# Recognition of a Halobacterial output domain by a helical minibinder

The surface covered by the binder was a patch of exposed aromatic and aliphatic side chains, carried mainly on helices and bordered by acidic residues. It belonged to a Halobacterial output domain-containing protein from Natrialbaceae. All structures and outcomes described here were computed, and none was measured in an experiment.

Target sequence: MNTLINADDSSTAVTSAITADWDADTENTPVYAIVFAVAEAEGVDPVDLPPLYETIDPEALNDLLSSRDDSTVATVEFEYAGYAVTVSGEGTVTVRSDSP

Starting minibinder, 88 residues: QPEYWAELMRAVAEGQAKRISALLGLVLPNPDEKVVATVLEKVREFAKEGLTKEEARARLTPVEQKYFKEMLKVARGLVKARERKAAQ

Predicted starting complex, target first:
Amino acid sequence: MNTLINADDSSTAVTSAITADWDADTENTPVYAIVFAVAEAEGVDPVDLPPLYETIDPEALNDLLSSRDDSTVATVEFEYAGYAVTVSGEGTVTVRSDSP
Amino acid sequence: QPEYWAELMRAVAEGQAKRISALLGLVLPNPDEKVVATVLEKVREFAKEGLTKEEARARLTPVEQKYFKEMLKVARGLVKARERKAAQ
């Protein structure tokens, strides 16, 4: 007779990610979406985060991802404040804590 | 967008000018703090006058307009953060 052991990891699978949207075609930019999403993941006021510009050039990132045509279908990945950040040119910022 | 200008005016009217300045400091490596303070004070006055975003922008010097644009980006972040919290 097989005894099933319920591990509690099924409801806590590696979905510890915050997803935020950004829109490239107006004054919207991924930069503040990144800052606010990381602050949410860390549980802090965003003003308490380290400066984003010490990690990645925010203007260069905005320019790269805010291009107005389909040639900018790109994904940029970097680490900020201890989180893995993925920014999609299609309008998504995903913030993921590094899994142990 | 008009909603982000409305949010910037609301945030400044509610005394969040220093918070907006601090958020700019995460993104801009060497902001001119005098210009930032000047624009935030002008935004407070524009809000009392009921100006549109375009009318407000027209009252600013070119240097001030660069900071104004960044403040609108901060305002968008505030709106989106509030929307995420309201969804949970």
């Amino acid at each position: 007779m097989n005894t099933l052991i319920n591990a509690d990891d099924s409801s806590t699978a590696v979905t510890s990610a915050i997803t935020a949207d950004w829109d490239a075609d107006t004054e919207n930019t991924p930069v503040y979406a990144i800052v606010f999403a990381v602050a949410e993941a860390e549980g802090v006021d965003p003003v308490d985060l380290p400066p984003l510009y010490e990690t990645i050039d925010p203007e260069a990132l905005n320019d790269l991802l805010s291009s107005r045509d389909d040639s900018t279908v790109a994904t940029v990945e970097f680490e900020y404040a201890g989180y893995a950040v993925t920014v999609s040119g299609e309008g998504t910022v995903t913030v993921r804590s590094d899994s142990p | 967008q008009p909603e982000y200008w409305a949010e910037l005016m609301r945030a400044v009217a509610e005394g969040q000018a220093k918070r907006i300045s601090a958020l700019l400091g995460l993104v801009l490596p060497n902001p001119d703090e005098k210009v930032v303070a000047t624009v935030l004070e002008k935004v407070r006055e524009f809000a009392k006058e009921g100006l549109t975003k375009e009318e407000a922008r027209a009252r600013l010097t070119p240097v001030e307009q660069k900071y104004f644009k960044e403040m609108l980006k901060v305002a968008r972040g505030l709106v989106k953060a509030r929307e995420r919290k309201a969804a949970q």

Helices 2 and 5 of the binder formed most of the starting interface. Helix 2 lay across target P46, V47 and P51 and reached Y32, while helix 5 ran from target Y32 past F36 to E40. Each round introduced substitutions into the best design so far and was judged against it.

## Round 1: E70A

With E70A, in helix 5, the design underperformed severely in silico. The glutamate had formed a hydrogen bond to target Y32, which an alanine side chain cannot do. The variant could not be placed reliably on the target, suggesting that this side chain helped to position the helix.

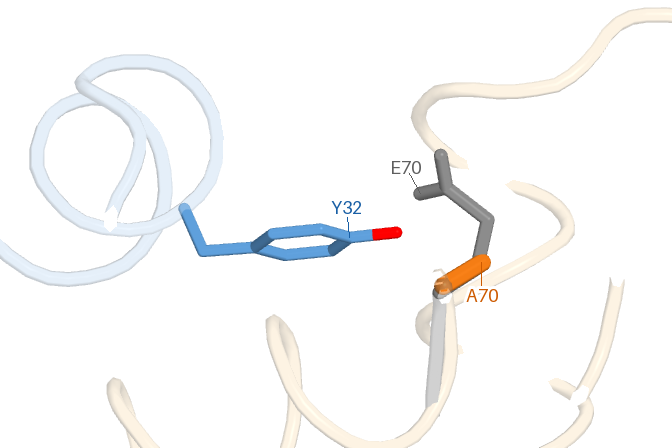
E70A laid onto the earlier design's pose beside target Y32, with the old side chain gray, the new one orange and the target blue. These views use one predicted model apiece and draw its polar contacts as dashes; the discussion ignores those that don't recur across predictions.

## Round 2: Q1S and L24I

Q1S at the amino terminus and L24I in helix 2 together outperformed the start in silico, and both were carried forward. Binder position 1 had no persistent contact in either form, and position 24 only grazed target Y32 before and after. The contacts did not explain the gain.

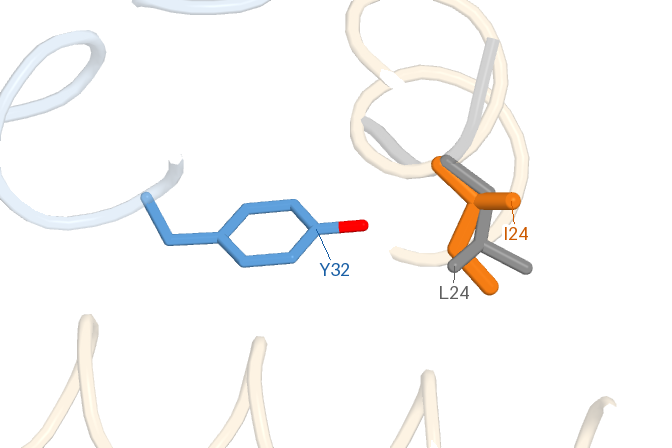
L24I beside target Y32.

## Round 3: L26Y

The helix 2 substitution L26Y was far inferior by the score. Leucine had rested against target P51 while its backbone hydrogen-bonded to those of target L52 and Y53. No dependable binding geometry emerged with tyrosine, whose ring may have been too bulky for so close an approach.

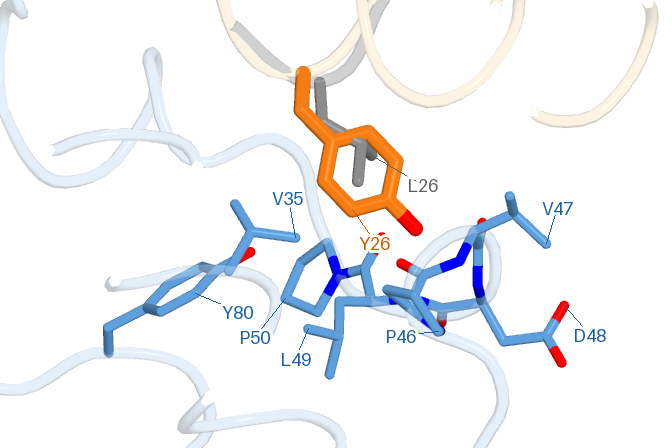
L26Y laid onto the earlier design's pose, near target V35, P46, V47, P50 and Y80.

## Round 4: R19V and R84V

Combining R19V in helix 2 with R84V in helix 5 gave a design that underperformed in silico. Binder R19 had formed a salt bridge with target D45, whereas valine merely brushed target V47. Binder R84 had paired with target E40 and lain against A20, and its replacement met target A17 and I18 instead.

Elsewhere, binder K69 reached target E27, and binder Q88 lost a hydrogen bond to target E40. Lost charge pairing was a plausible cause, although the substitutions could not be judged separately.

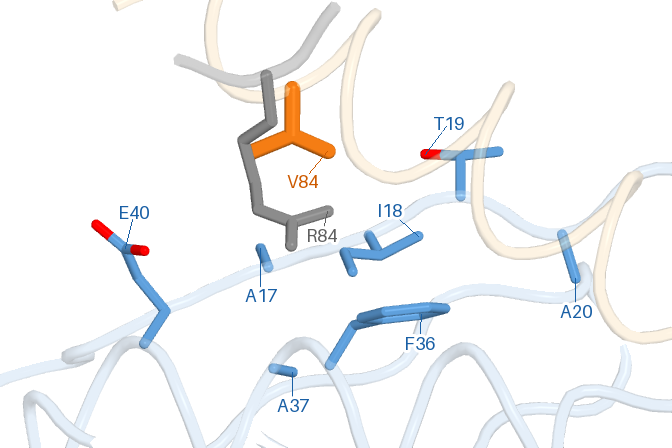
R84V among target A17, I18, A20 and E40.

## Round 5: K73I and V74S

The neighboring helix 5 substitutions K73I and V74S underperformed by a wide margin in silico. Both positions still touched target Y32, and the isoleucine also reached target E27, but binder E70 no longer packed against the tyrosine. Serine offers a ring less nonpolar surface than valine, and isoleucine branches close to the helix backbone. Either feature might have disturbed the fit.

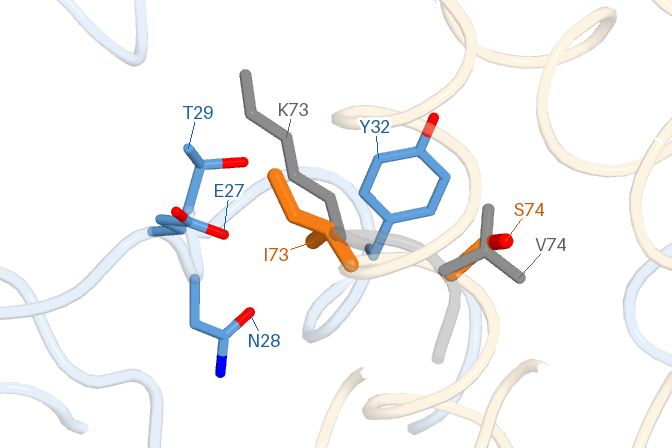
K73I and V74S near target E27, N28, T29 and Y32.

## Round 6: L26N

By the score, L26N was far inferior to the best design so far. Asparagine stayed against target P51 and added hydrogen bonds to the backbone of target P50 and L52. The main-chain bond to target L52 survived, but that to Y53 disappeared, as did the packing of binder E70 against target Y32. The new polar bonds probably did not repay the cost of removing an amide from water.

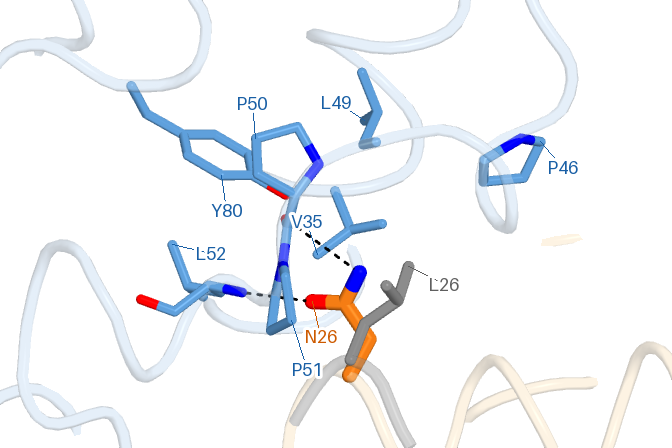
L26N among target P46, P50, P51 and L52.

## Round 7: L26I and R84M

The variant carrying L26I and R84M underperformed heavily in silico. Isoleucine preserved the P51 contact and the backbone bonds to the target, and added packing against its V47 and L52. Methionine lay against target I18 and E40 but could not form the salt bridge. The lost charge, the altered branching at binder position 26, or both may have been responsible.

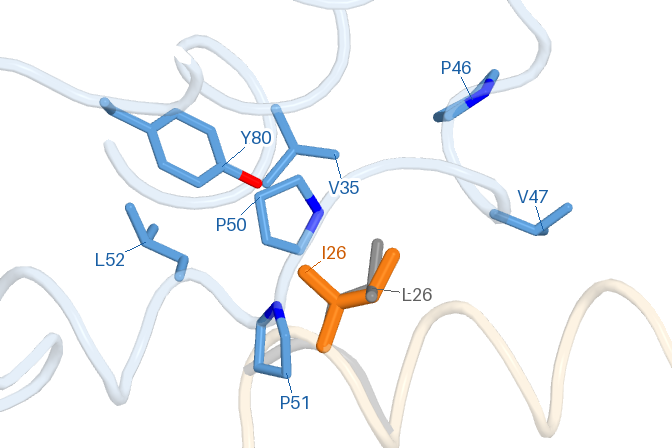
L26I among target V47, P51 and L52.

## Round 8: R19Y and K69D

R19Y, together with K69D in helix 5, performed about as well in silico as the best design so far, and neither was kept. Tyrosine replaced the salt bridge to target D45 with a hydrogen bond and lay against target D45 and V47, which may have compensated for the missing charge. Binder K69 had only skimmed target N28, and aspartate made no lasting contact.

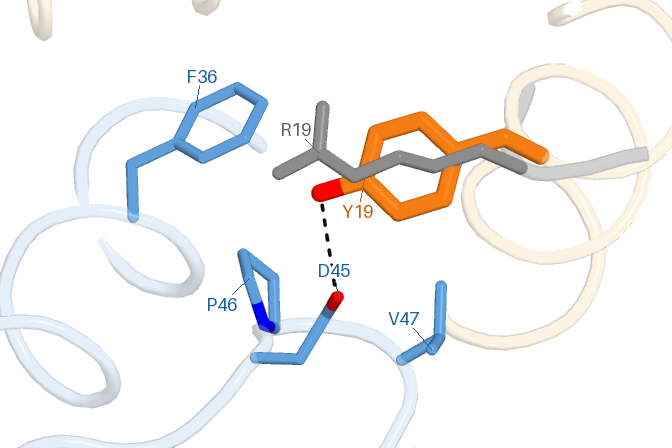
R19Y beside target D45, P46 and V47.

## Round 9: G77A

G77A, in helix 5, left the design essentially level by the score and was not retained. Glycine had scarcely reached target F36, whereas the added methyl group met both Y32 and F36 of the target. Binder Q88 lost its hydrogen bond to target E40, perhaps offsetting any benefit.

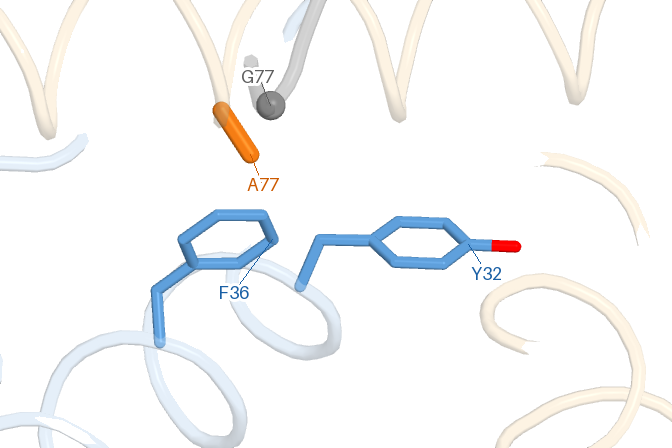
G77A beside target Y32 and F36.

## Round 10: I24L and K73M

The reversion I24L, paired with K73M, made little difference in silico, so the best design so far stood. Leucine settled against target Y32, which isoleucine had only grazed. Methionine kept lysine's contact with that ring and extended to target E27 and T29. A long, unbranched chain therefore seemed acceptable at binder position 73 without a charge, although opposing effects of the two substitutions remained possible.

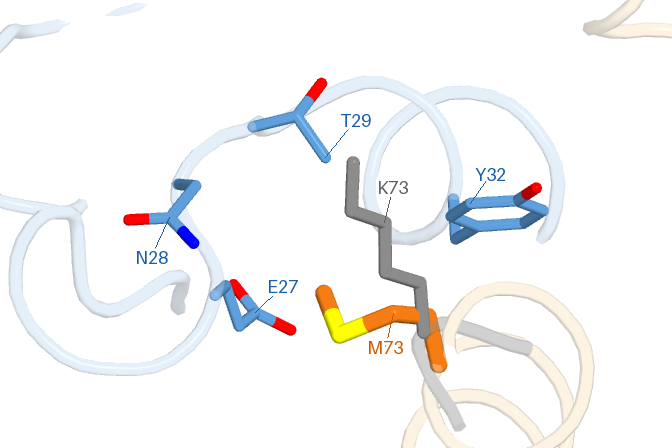
K73M near target E27, T29 and Y32.

## Round 11: L23M and E70G

L23M in helix 2 and E70G in helix 5 produced a design far inferior by the score. Leucine had nestled against target F36, P46 and V47, and glutamate had both packed against and hydrogen-bonded to target Y32. The variant's placement was too uncertain to assign contacts. Given the result with E70A, glycine alone could have accounted for this, leaving the effect of L23M unresolved.

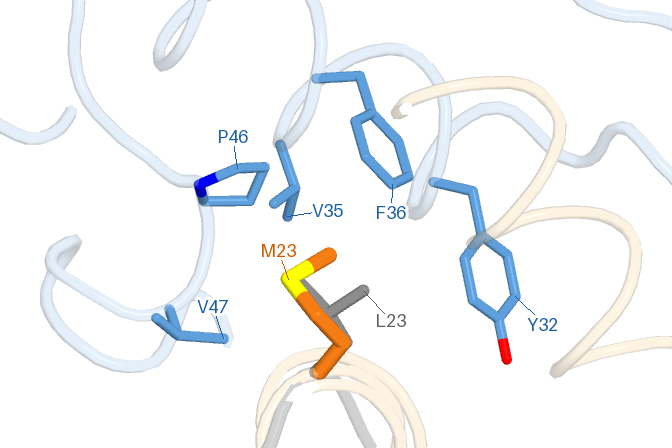
L23M near target F36, P46 and V47.

## Round 12: V27L

V27L, in helix 2, greatly underperformed in silico. Leucine touched target V31, Y32 and P58 just as valine had, so its own contacts offered no explanation. Binder E70, however, lost its packing against target Y32, hinting that leucine's forked end had disturbed the arrangement around the ring.

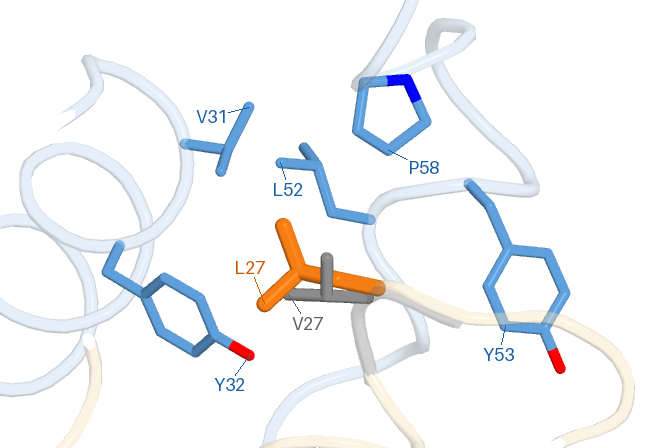
V27L among target V31, Y32 and P58.

## Round 13: E70L and R84N

The helix 5 pair E70L and R84N was inferior by the score. Leucine gave up the hydrogen bond to target Y32 and hardly touched it, while the backbone of binder L23 and I24 gained hydrogen bonds to that tyrosine. Asparagine held target E40 through a hydrogen bond in place of the salt bridge and lost contact with target A20. These replacement bonds may have limited the decline.

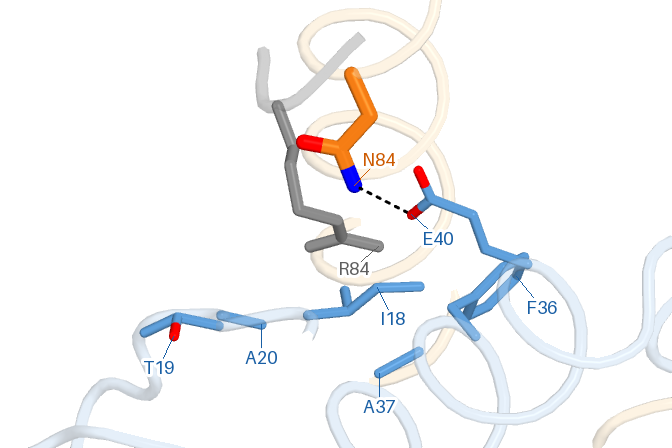
R84N near target A20, F36 and E40.

## Round 14: R76A

With R76A, in helix 5, the design outperformed the best design so far by a wide margin in silico, and the substitution was carried forward. Arginine had lain against target W22, D23 and E27, forming a salt bridge with the last. Alanine sat against target E27 and N28.

Binder Y4 and K80 now also reached target N28, and K80 formed a salt bridge with target D21. Removing the long side chain apparently let this target loop fit more closely against the binder, outweighing the lost ion pair.

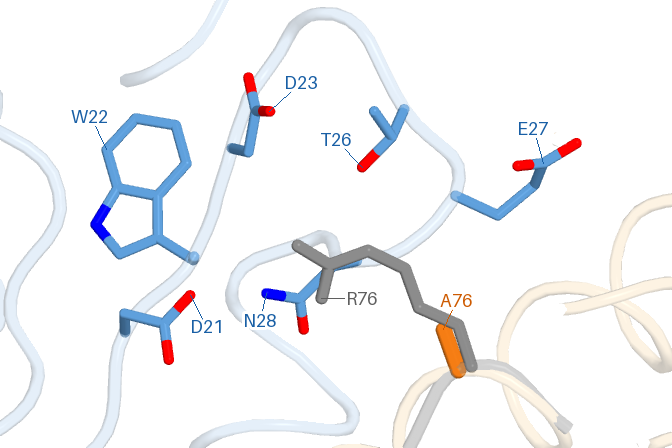
R76A among target D21, W22, D23, E27 and N28.

## Round 15: V27M and Q88N

V27M and the carboxy-terminal Q88N were together about neutral by the score and were not adopted. Methionine kept valine's contacts and added target V35 and L52, while the shorter asparagine lost glutamine's hydrogen bond to target E40. These effects may have cancelled. The tolerance of flexible methionine suggested that shape, more than size, had counted against V27L.

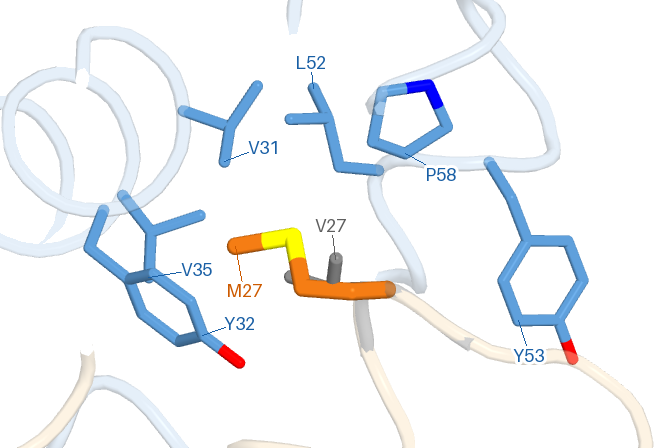
V27M among target V31, Y32, V35, L52 and P58.

## Round 16: K73T

K73T underperformed in silico. Threonine retained lysine's contacts with target E27 and Y32 but no longer reached T29. Binder S1 and Y4 lost their contacts with the same target loop, although binder L8 met target E27 and the backbone of binder L23 bonded to target Y32. A short, beta-branched residue probably spanned this region less well than lysine or methionine.

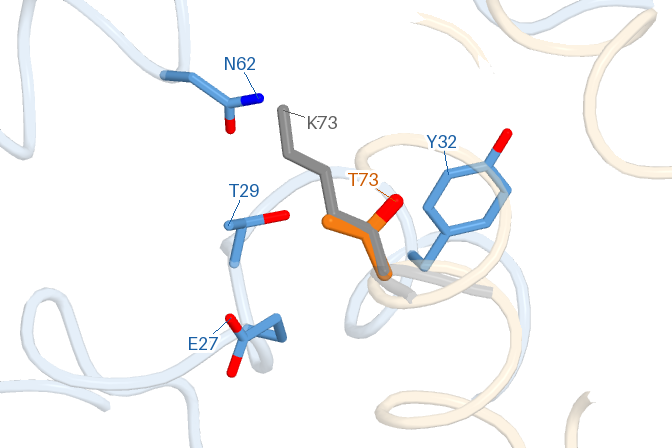
K73T near target E27, T29 and Y32.

## The final design

The best design overall came from round 14 and carried Q1S, L24I and R76A. It was far superior to the start by the score, and its interface was predicted with confidence.

Final sequence: SPEYWAELMRAVAEGQAKRISALIGLVLPNPDEKVVATVLEKVREFAKEGLTKEEARARLTPVEQKYFKEMLKVAAGLVKARERKAAQ

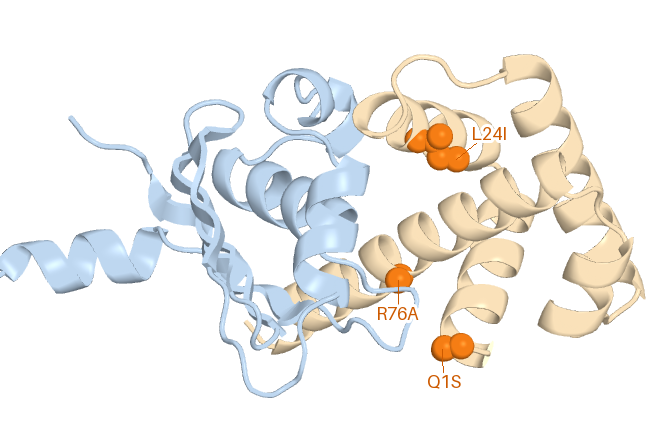
The final complex, with the target pale blue, the binder pale orange and the side chains that differ from the start as orange spheres.

## What this target wanted from a binder

On helix 2, the predictions favored closely fitted nonpolar side chains. Binder A22 and L23 covered the region of target V47, and L26 rested on target P51 while pairing with the backbone of L52 and Y53. Binder position 27 suited valine and appeared to accept methionine. On helix 5, the preferred arrangement surrounded target Y32 with a hydrogen-bonding E70, a long unbranched residue at 73 and a nonpolar V74, while L78 and A81 covered target F36.

At the acidic rim, the predictions favored binder R84 opposite target E40, a charged or hydrogen-bonding residue at 19 opposite target D45, and a small alanine at 76, with K80 reaching target D21. They argued against tyrosine or asparagine at binder position 26, leucine at 27, threonine at 73, truncating E70, and removing R19 and R84 together. Added contacts alone were a poor guide to predicted binding, which seemed to depend more on how each side chain let its neighbors fit.